Client: I want to learn what makes a small binder better against a PIN domain protein from Prevotellaceae. These are the two chains.

Target: MKNVLIDTNVILDFLMKREGFFEDARNVLALGYNKCYTLYLSSLSFSNIAYIARKKYTGDALYECFSEIRELVNVSSVNEVEVDSAIKLRSKDFEDALQYYSAKSVKADYIITRNTNDFTYSDIKVLTPREFTSLYL

Starting binder: KLFKEFRELSEKMTKEEFLEMLEKAEKFEERYEEKTGKKIMNSVEELKEAIKNGEYNEKLEQQIRNYFMMLLFSLDEEEIEEFIKVAKSILGLN

This is the structural model for those sequences.
Amino acid sequence: MKNVLIDTNVILDFLMKREGFFEDARNVLALGYNKCYTLYLSSLSFSNIAYIARKKYTGDALYECFSEIRELVNVSSVNEVEVDSAIKLRSKDFEDALQYYSAKSVKADYIITRNTNDFTYSDIKVLTPREFTSLYL
Amino acid sequence: KLFKEFRELSEKMTKEEFLEMLEKAEKFEERYEEKTGKKIMNSVEELKEAIKNGEYNEKLEQQIRNYFMMLLFSLDEEEIEEFIKVAKSILGLN
């Protein structure tokens, strides 16, 4: 069973039905729901979703949304080790570094992102949603 | 809740029940394609052809279940409920 971390934009593509990106994100989530692999979303991503989607999901709707997301994904933690490691990495995007070390904490086999160039330092294989789901055709 | 219910129903389907479910799924696929201009990863026709060509195995079963789940994730709640009712009817449930 493969462990797979999706970055925040992948889950947002699904939640916000982002034009051109929704379908590939949908397929990643649907295949994960069918237990083709174990999906993870970092704990950091929940904070980002709350902020980015704040106008769409107000009040109880936000918590309904989070409950639905939790039916689809497991959570990978961001603790002291992940923070310290991301600081040492000194990459241009600290948030992506936190997601990377969060993926390492669950021994992820893949990181799924629209922008694979954001994870050039990764020793975990990085694929786009379309590249990844094509393995399951 | 509804996705879990369908996943459990689809795990019970035989080859013939999958074929019948694919026949019924065609209208849902067509509605989605008309509404969005987009396709699901596989198509009903591709999966029906695979069944008829005689290599019915666990891999094909999983591909069919995956297709249905991808379709369900594309549908609204009313369409999901309709789709599940069709699955129950095929299985002789109410």

How does the starting design sit?

Consultant: It rests mostly on a helical surface of the target. From the binder's helix 4, Met69, Met70 and Phe73 cover a largely nonpolar patch that includes the target's Ala30, Leu29, Tyr33 and Leu72. From helix 1, Phe3 and Arg7 lie against Tyr33. Polar contacts ring this patch: the binder's Tyr32 and Ser74 hydrogen-bond to the target's Arg26, and Lys38, in a loop, pairs with Glu19 and Glu23. Every structure and every ranking here is computed, not measured, so whether any of these designs really binds is unknown.

Client: Take Tyr32Asn together with Lys39Arg. Tyr32, in helix 2, hydrogen-bonds to the target's Glu23 and Arg26, while Lys39, in the loop after it, only grazes Arg26.

Consultant: This candidate scores below the parent, which stays as it is. Neither new residue keeps a steady contact with the target, and Lys38 loses its salt bridge with Glu19. Asn is polar but much smaller than Tyr, so it may not reach Glu23 and Arg26. With two mutations made at once, the blame can't be assigned.

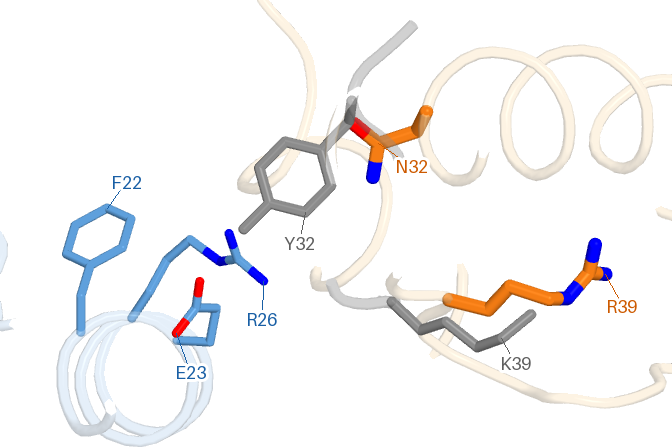
Tyr32Asn and Lys39Arg beside the target's Phe22, Glu23 and Arg26, with old side chains in gray, new ones in orange and target residues in blue. The close-ups each come from a single predicted structure, whose polar contacts are dashed; a bond that most other predictions lack is treated as absent in the text.

Client: And Tyr32Met alone, at the same helix 2 position?

Consultant: Predicted binding is weaker again, and the parent is kept. Met32 only brushes Arg26, and both hydrogen bonds are gone. The likely reason is polarity: Met can't replace the hydrogen bonds that the Tyr hydroxyl can form with charged neighbors.

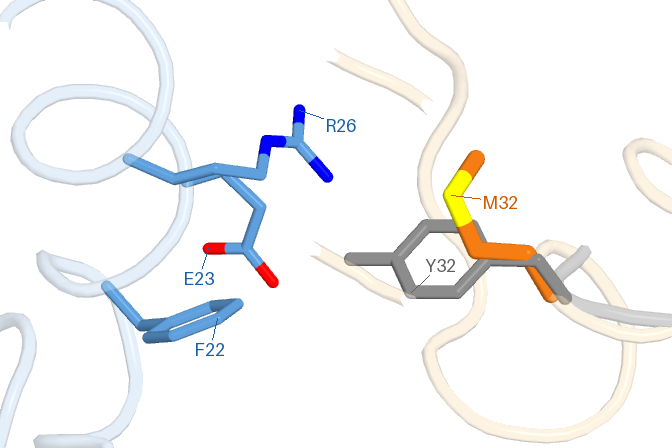
Tyr32Met, with the target's Phe22, Glu23 and Arg26.

Client: Next is Lys4Arg, in helix 1. Lys4 meets the target's Tyr33 through a hydrogen bond from its own backbone.

Consultant: The candidate is level with the parent, so nothing is carried forward. Arg4 makes the same backbone hydrogen bond to Tyr33. The contact doesn't depend on the side chain, and both side chains are positively charged, which probably explains the lack of change.

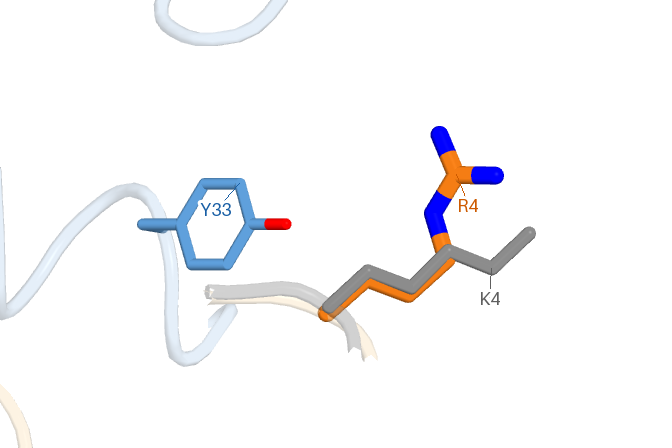
Lys4Arg, with the target's Tyr33.

Client: What about Lys39Tyr? That is the loop residue that grazes Arg26.

Consultant: Predicted affinity is about the same, and the parent stays. Tyr39 touches Arg26 no more firmly than Lys did. Neither charge nor an aromatic ring seems to matter much here, presumably because the side chain sits at the margin of the interface.

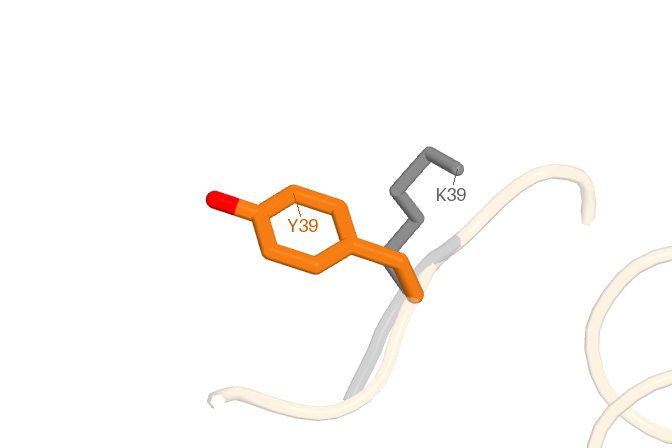
Lys39Tyr, with no target residue close enough to be drawn.

Client: Now Arg65Lys, in helix 4, where Arg65 uses its backbone to hydrogen-bond to the target's Asn34.

Consultant: This one scores above the parent and replaces it. Lys65 keeps the backbone hydrogen bond. The contacts don't explain the gain; if anything there are fewer, since Lys38 loses its pairing with Glu19 and Met41 no longer rests on Asn27 or Thr133.

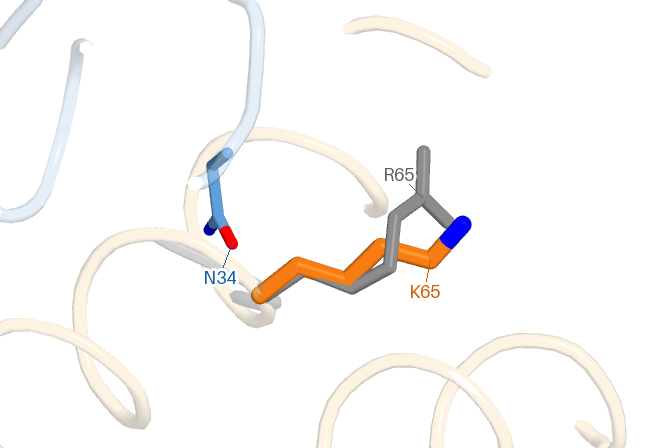
Arg65Lys, with the target's Asn34.

Client: From that new parent, consider Ser74Gln. Ser74 lies toward the end of helix 4 and hydrogen-bonds to the target's Arg26.

Consultant: Predicted affinity decreases by a large margin, and the parent is retained. Yet Gln74 gains contacts: it lies against Arg26, bonds to it through its backbone, and hydrogen-bonds to Asn27. Meanwhile Tyr32 loses its hydrogen bond to Arg26, and Met70 comes away from Ala30. The longer side chain may crowd its neighbors, costing more than its own contacts return.

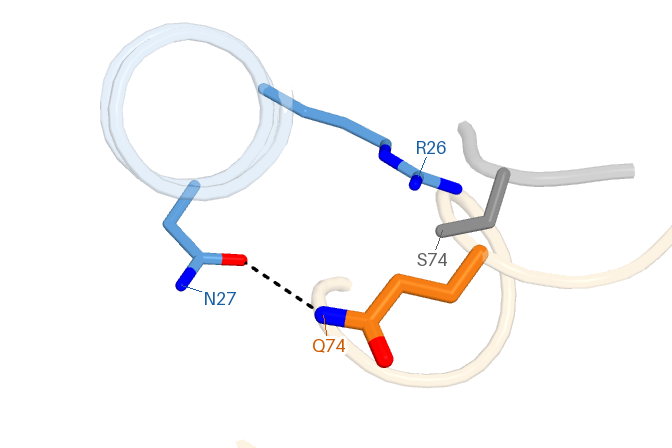
Ser74Gln, with the target's Arg26 and Asn27.

Client: Then Met70Ile, also in helix 4. Met70 packs against the target's Asn27 and Ala30.

Consultant: It comes out even with the parent, which doesn't change. Ile70 still covers Asn27 and Ala30 and also reaches Arg26 and Leu31. Both residues are nonpolar and similar in size, so either seems to suit this patch. The extra contacts bring no predicted gain on their own.

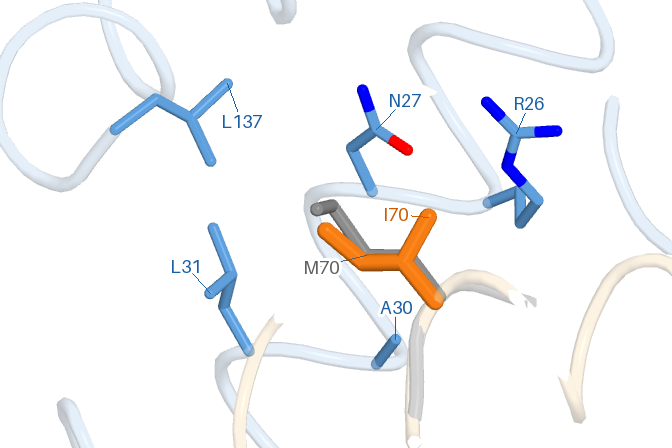
Met70Ile, with the target's Arg26, Asn27, Ala30, Leu31 and Leu137.

Client: How does Phe3Met do? Phe3 is near the start of helix 1, against the target's Tyr33.

Consultant: The mutation is predicted to weaken binding, so Phe3 remains in the parent. Met3 still lies against Tyr33, but it has no aromatic ring to set against the Tyr ring, and that is the probable loss.

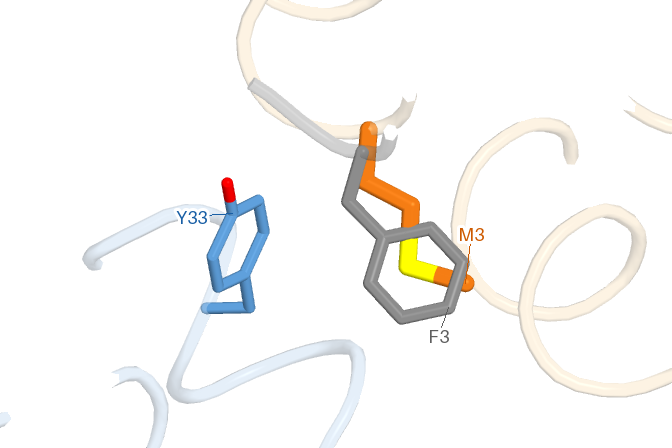
Phe3Met, with the target's Tyr33.

Client: Arg7Met is in the same helix. The Arg7 side chain hydrogen-bonds to the backbone of Tyr33 and lies along that residue, but it is also close to Lys35, another positive charge.

Consultant: There is no real difference from the parent, which is kept. Met7 holds on to Tyr33 but gives up the hydrogen bond. Removing a positive charge from beside Lys35 may make up for that.

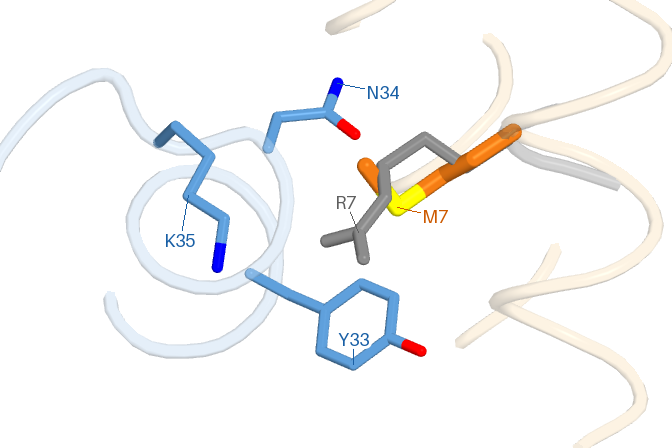
Arg7Met, with the target's Tyr33, Asn34 and Lys35.

Client: Suppose Arg7Glu is paired with Asn66Trp. Asn66, in helix 4, touches the target's Leu31 and hydrogen-bonds to Asn34.

Consultant: The pair scores below the parent and is not carried forward. Glu7 hydrogen-bonds to Tyr33. Trp66 spreads over Asn27, Ala30, Leu31, Thr133, Tyr136 and Leu137, but the bond to Asn34 is lost. So a much wider contact doesn't guarantee stronger predicted binding. Which of the two mutations does the harm is unresolved.

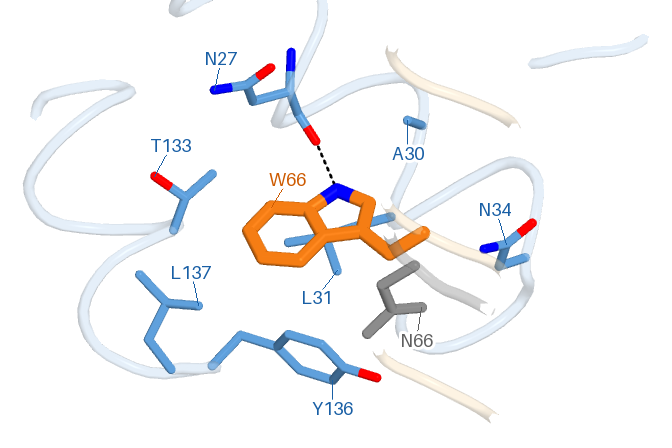
Asn66Trp, with the target's Asn27, Ala30, Leu31, Asn34, Thr133, Tyr136 and Leu137.

Client: Another pair is Met41Pro with Met70Ile. In the current parent Met41, in a loop, has no steady contact, and Met70 covers Asn27 and Ala30.

Consultant: Predicted binding is stronger, and this candidate becomes the parent. Pro41 now rests on the target's Leu137, while Ile70 reaches Arg26, Asn27, Ala30 and Leu31. Two hydrogen bonds disappear, Tyr32 to Glu23 and Gln63 to the backbone of Leu137. Because Met70Ile alone was level, Pro41 may contribute, perhaps through its nonpolar contact with Leu137, but Met41Pro hasn't been tried by itself.

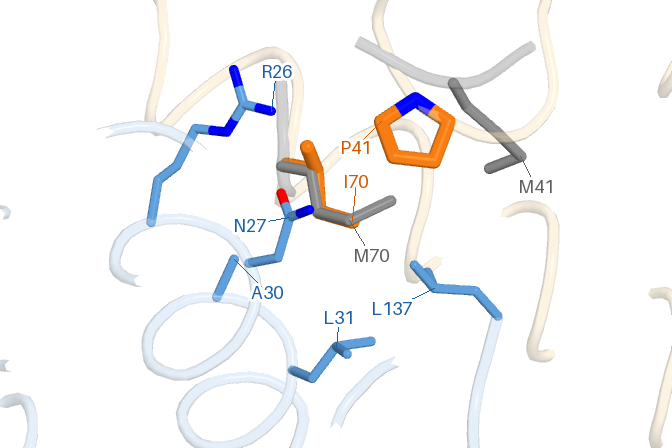
Met41Pro and Met70Ile, with the target's Arg26, Asn27, Ala30, Leu31 and Leu137.

Client: With Ile70 now in place against Arg26, Asn27, Ala30 and Leu31, what does Ile70Tyr do?

Consultant: It falls far below the parent, so Ile70 stays. Tyr70 keeps Asn27, Ala30 and Leu31 but leaves Arg26, and Pro41 loses Leu137. A bulky ring with a polar hydroxyl is probably a poor fit where Met and Ile were both accepted.

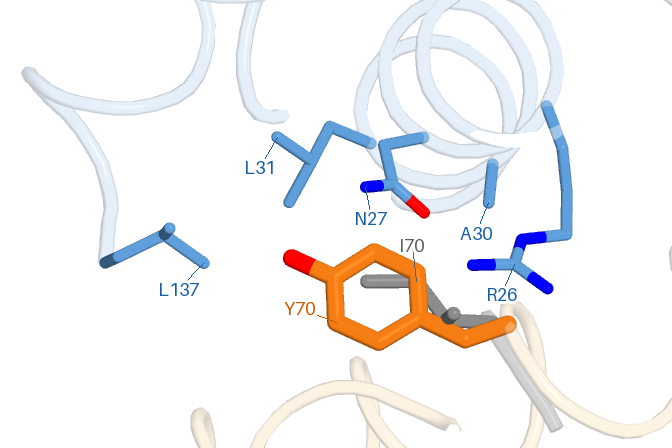
Ile70Tyr, with the target's Arg26, Asn27, Ala30, Leu31 and Leu137.

Client: Try Phe3Tyr together with Pro41Met. Phe3 sits on Tyr33, and Pro41 on Leu137.

Consultant: The two together leave the prediction roughly unchanged, and the parent holds. Tyr3 touches Tyr33 and also Leu72, Met41 still meets Leu137, and Tyr32 regains its hydrogen bond to Glu23. Keeping an aromatic ring at position 3 may be why little is lost, though one mutation could be masking the other. That also leaves the value of Pro41 uncertain.

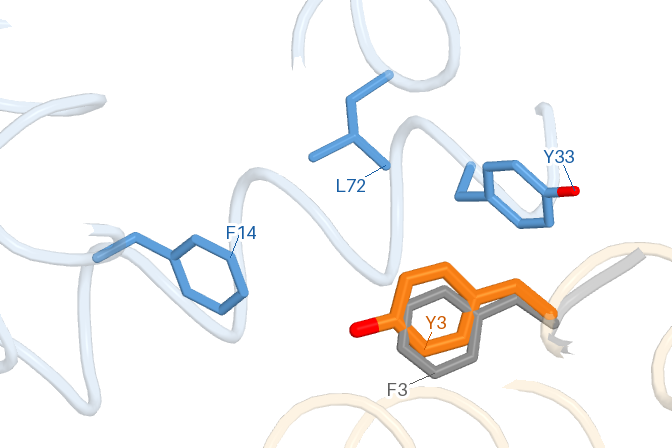
Phe3Tyr, with the target's Phe14, Tyr33 and Leu72.

Client: Lys1Gly is at the very start of the chain, where Lys1 comes only loosely near the target's Glu71.

Consultant: The candidate scores above the parent and takes its place. Gly1 has no steady contact with the target. Nothing in the contacts accounts for the improvement, and losing a positive charge near an acidic residue would not be an obvious way to get it.

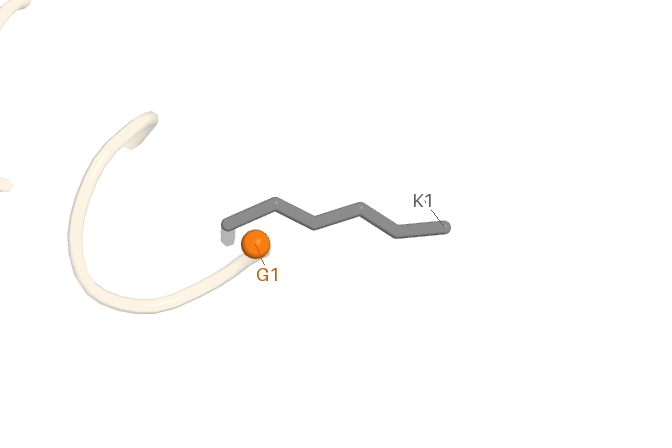
Lys1Gly, with no target residue close enough to be drawn.

Client: What about Met21Leu, in helix 2, where Met21 has no steady contact with the target?

Consultant: It neither helps nor hurts noticeably, and the parent stands. Leu21 doesn't touch the target either. Swapping one nonpolar residue for another of similar size, away from the interface, would be expected to change little.

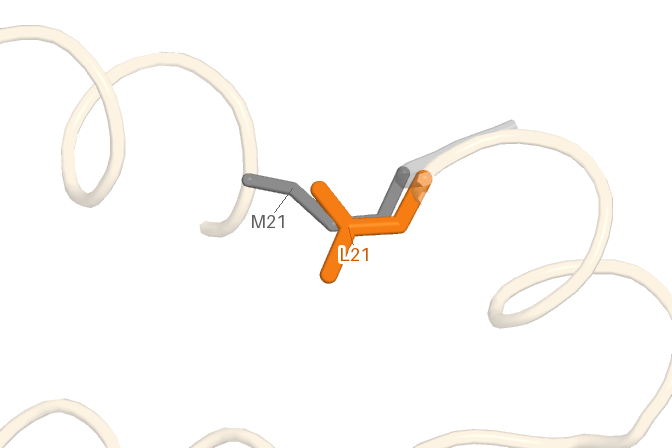
Met21Leu, with no target residue close enough to be drawn.

Client: Back to position 74, this time with Ser74Gly. Ser74 still hydrogen-bonds to Arg26.

Consultant: Predicted affinity decreases, and Ser74 is kept. Gly74 makes only slight contact with Arg26, and Lys38 loses its salt bridge with Glu19. Gly has no side chain to hydrogen-bond with, which is the likely cost.

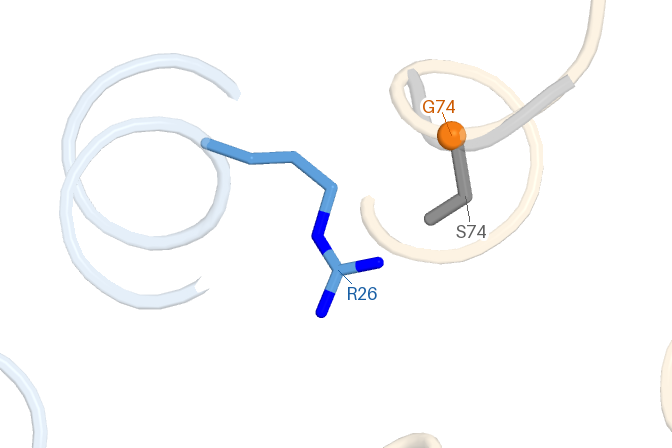
Ser74Gly, with the target's Arg26.

Client: And Phe3Pro, again where Phe3 meets Tyr33?

Consultant: Predicted binding is weaker than the parent's, so the parent remains. Pro3 still touches Tyr33, but Lys38 drops Glu19. As with Met, the aromatic ring is missing, which probably matters here.

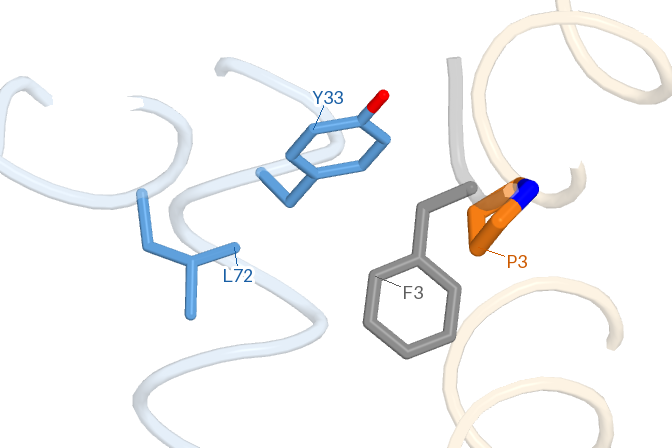
Phe3Pro, with the target's Tyr33 and Leu72.

Client: Now Lys38Arg with Phe73Ile. Lys38 pairs with Glu19 and Glu23. Phe73, in helix 4, touches Phe14, Arg26, Leu29, Ala30, Tyr33 and Leu72.

Consultant: The pair scores far below the parent and is dropped. Arg38 preserves both salt bridges and adds Phe22. Ile73 loses Leu29 and Tyr33, and Ile70 loses Leu31. Ile is smaller than Phe and not aromatic, so it may fill this spot poorly, but the mutations weren't separated.

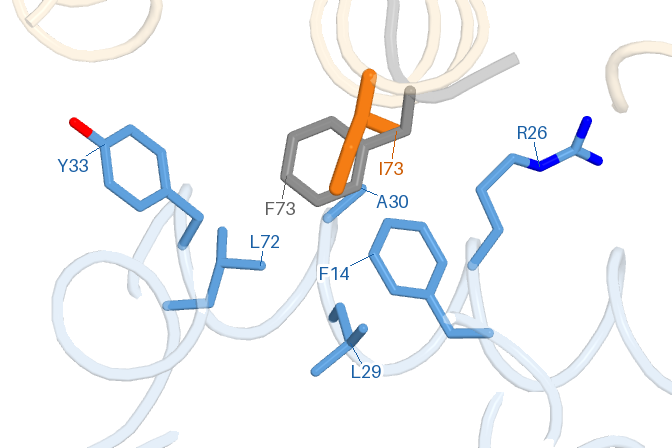
Phe73Ile, with the target's Phe14, Arg26, Leu29, Ala30, Tyr33 and Leu72.

Client: Finally, Met69Arg, in the middle of helix 4's contact with Ala30, Tyr33 and Asn34?

Consultant: It is predicted to weaken binding severely, and the parent is unchanged. The binder is placed differently on the target, with Arg69 forming a salt bridge with Glu68 and lying against Glu71 and Leu72. A positive charge is probably unwelcome in the mostly nonpolar spot Met69 filled.

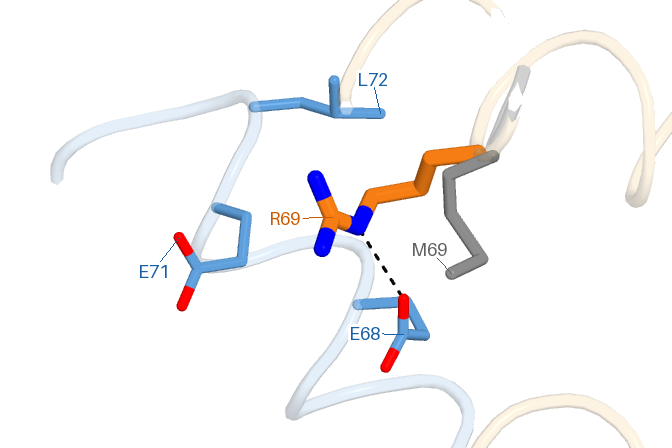
Met69Arg, with the old binder laid onto the new pose and the target's Glu68, Glu71 and Leu72.

Client: So which design comes out on top?

Consultant: The parent carrying Lys1Gly, Met41Pro, Arg65Lys and Met70Ile. It scores far above the starting design, and its predicted interface is a confident one.

Final binder: GLFKEFRELSEKMTKEEFLEMLEKAEKFEERYEEKTGKKIPNSVEELKEAIKNGEYNEKLEQQIKNYFMILLFSLDEEEIEEFIKVAKSILGLN

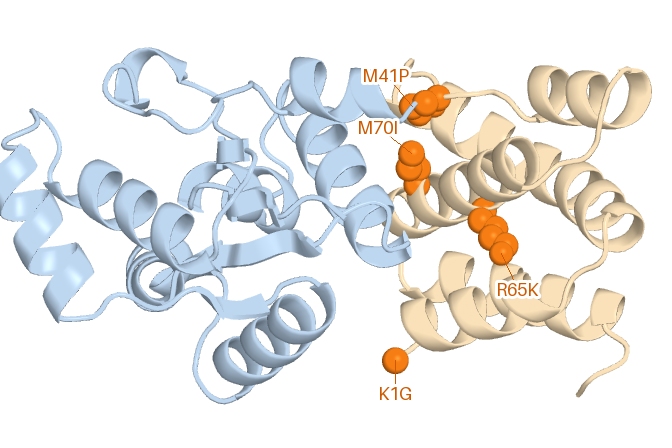
The whole final complex, with the target in pale blue, the binder in pale orange and the side chains that differ from the start as orange spheres.

Client: What does this target want from a binder?

Consultant: The predictions favor a nonpolar core on helix 4 with small, well-placed polar contacts around it. Position 69 favors Met over a charged Arg. Position 70 takes Met or Ile, but not the bulkier Tyr. Phe73 has the broadest contact and looks worth keeping, although its replacement was tested only alongside Lys38Arg.

On helix 1, position 3 favors an aromatic residue against Tyr33: Met and Pro both score lower, while Tyr holds level in a pair. Around Arg26, Tyr32 and Ser74 do best as they are. Position 74 needs a side chain that is both small and polar, since Gly and Gln each lose ground. A positive charge at 38 suits Glu19 and Glu23, though that rests on the contacts rather than on a separate test.

Positions 4, 21 and 39 tolerate the changes tried, and so does position 7 when Arg becomes Met. Lys65 and Gly1 are favored for reasons the contacts don't show, and Pro41 is promising but unproven. What to avoid is charge or excess bulk in the helix 4 core, and counting contacts as if more were always better: Gln74 gained several and still fell far behind.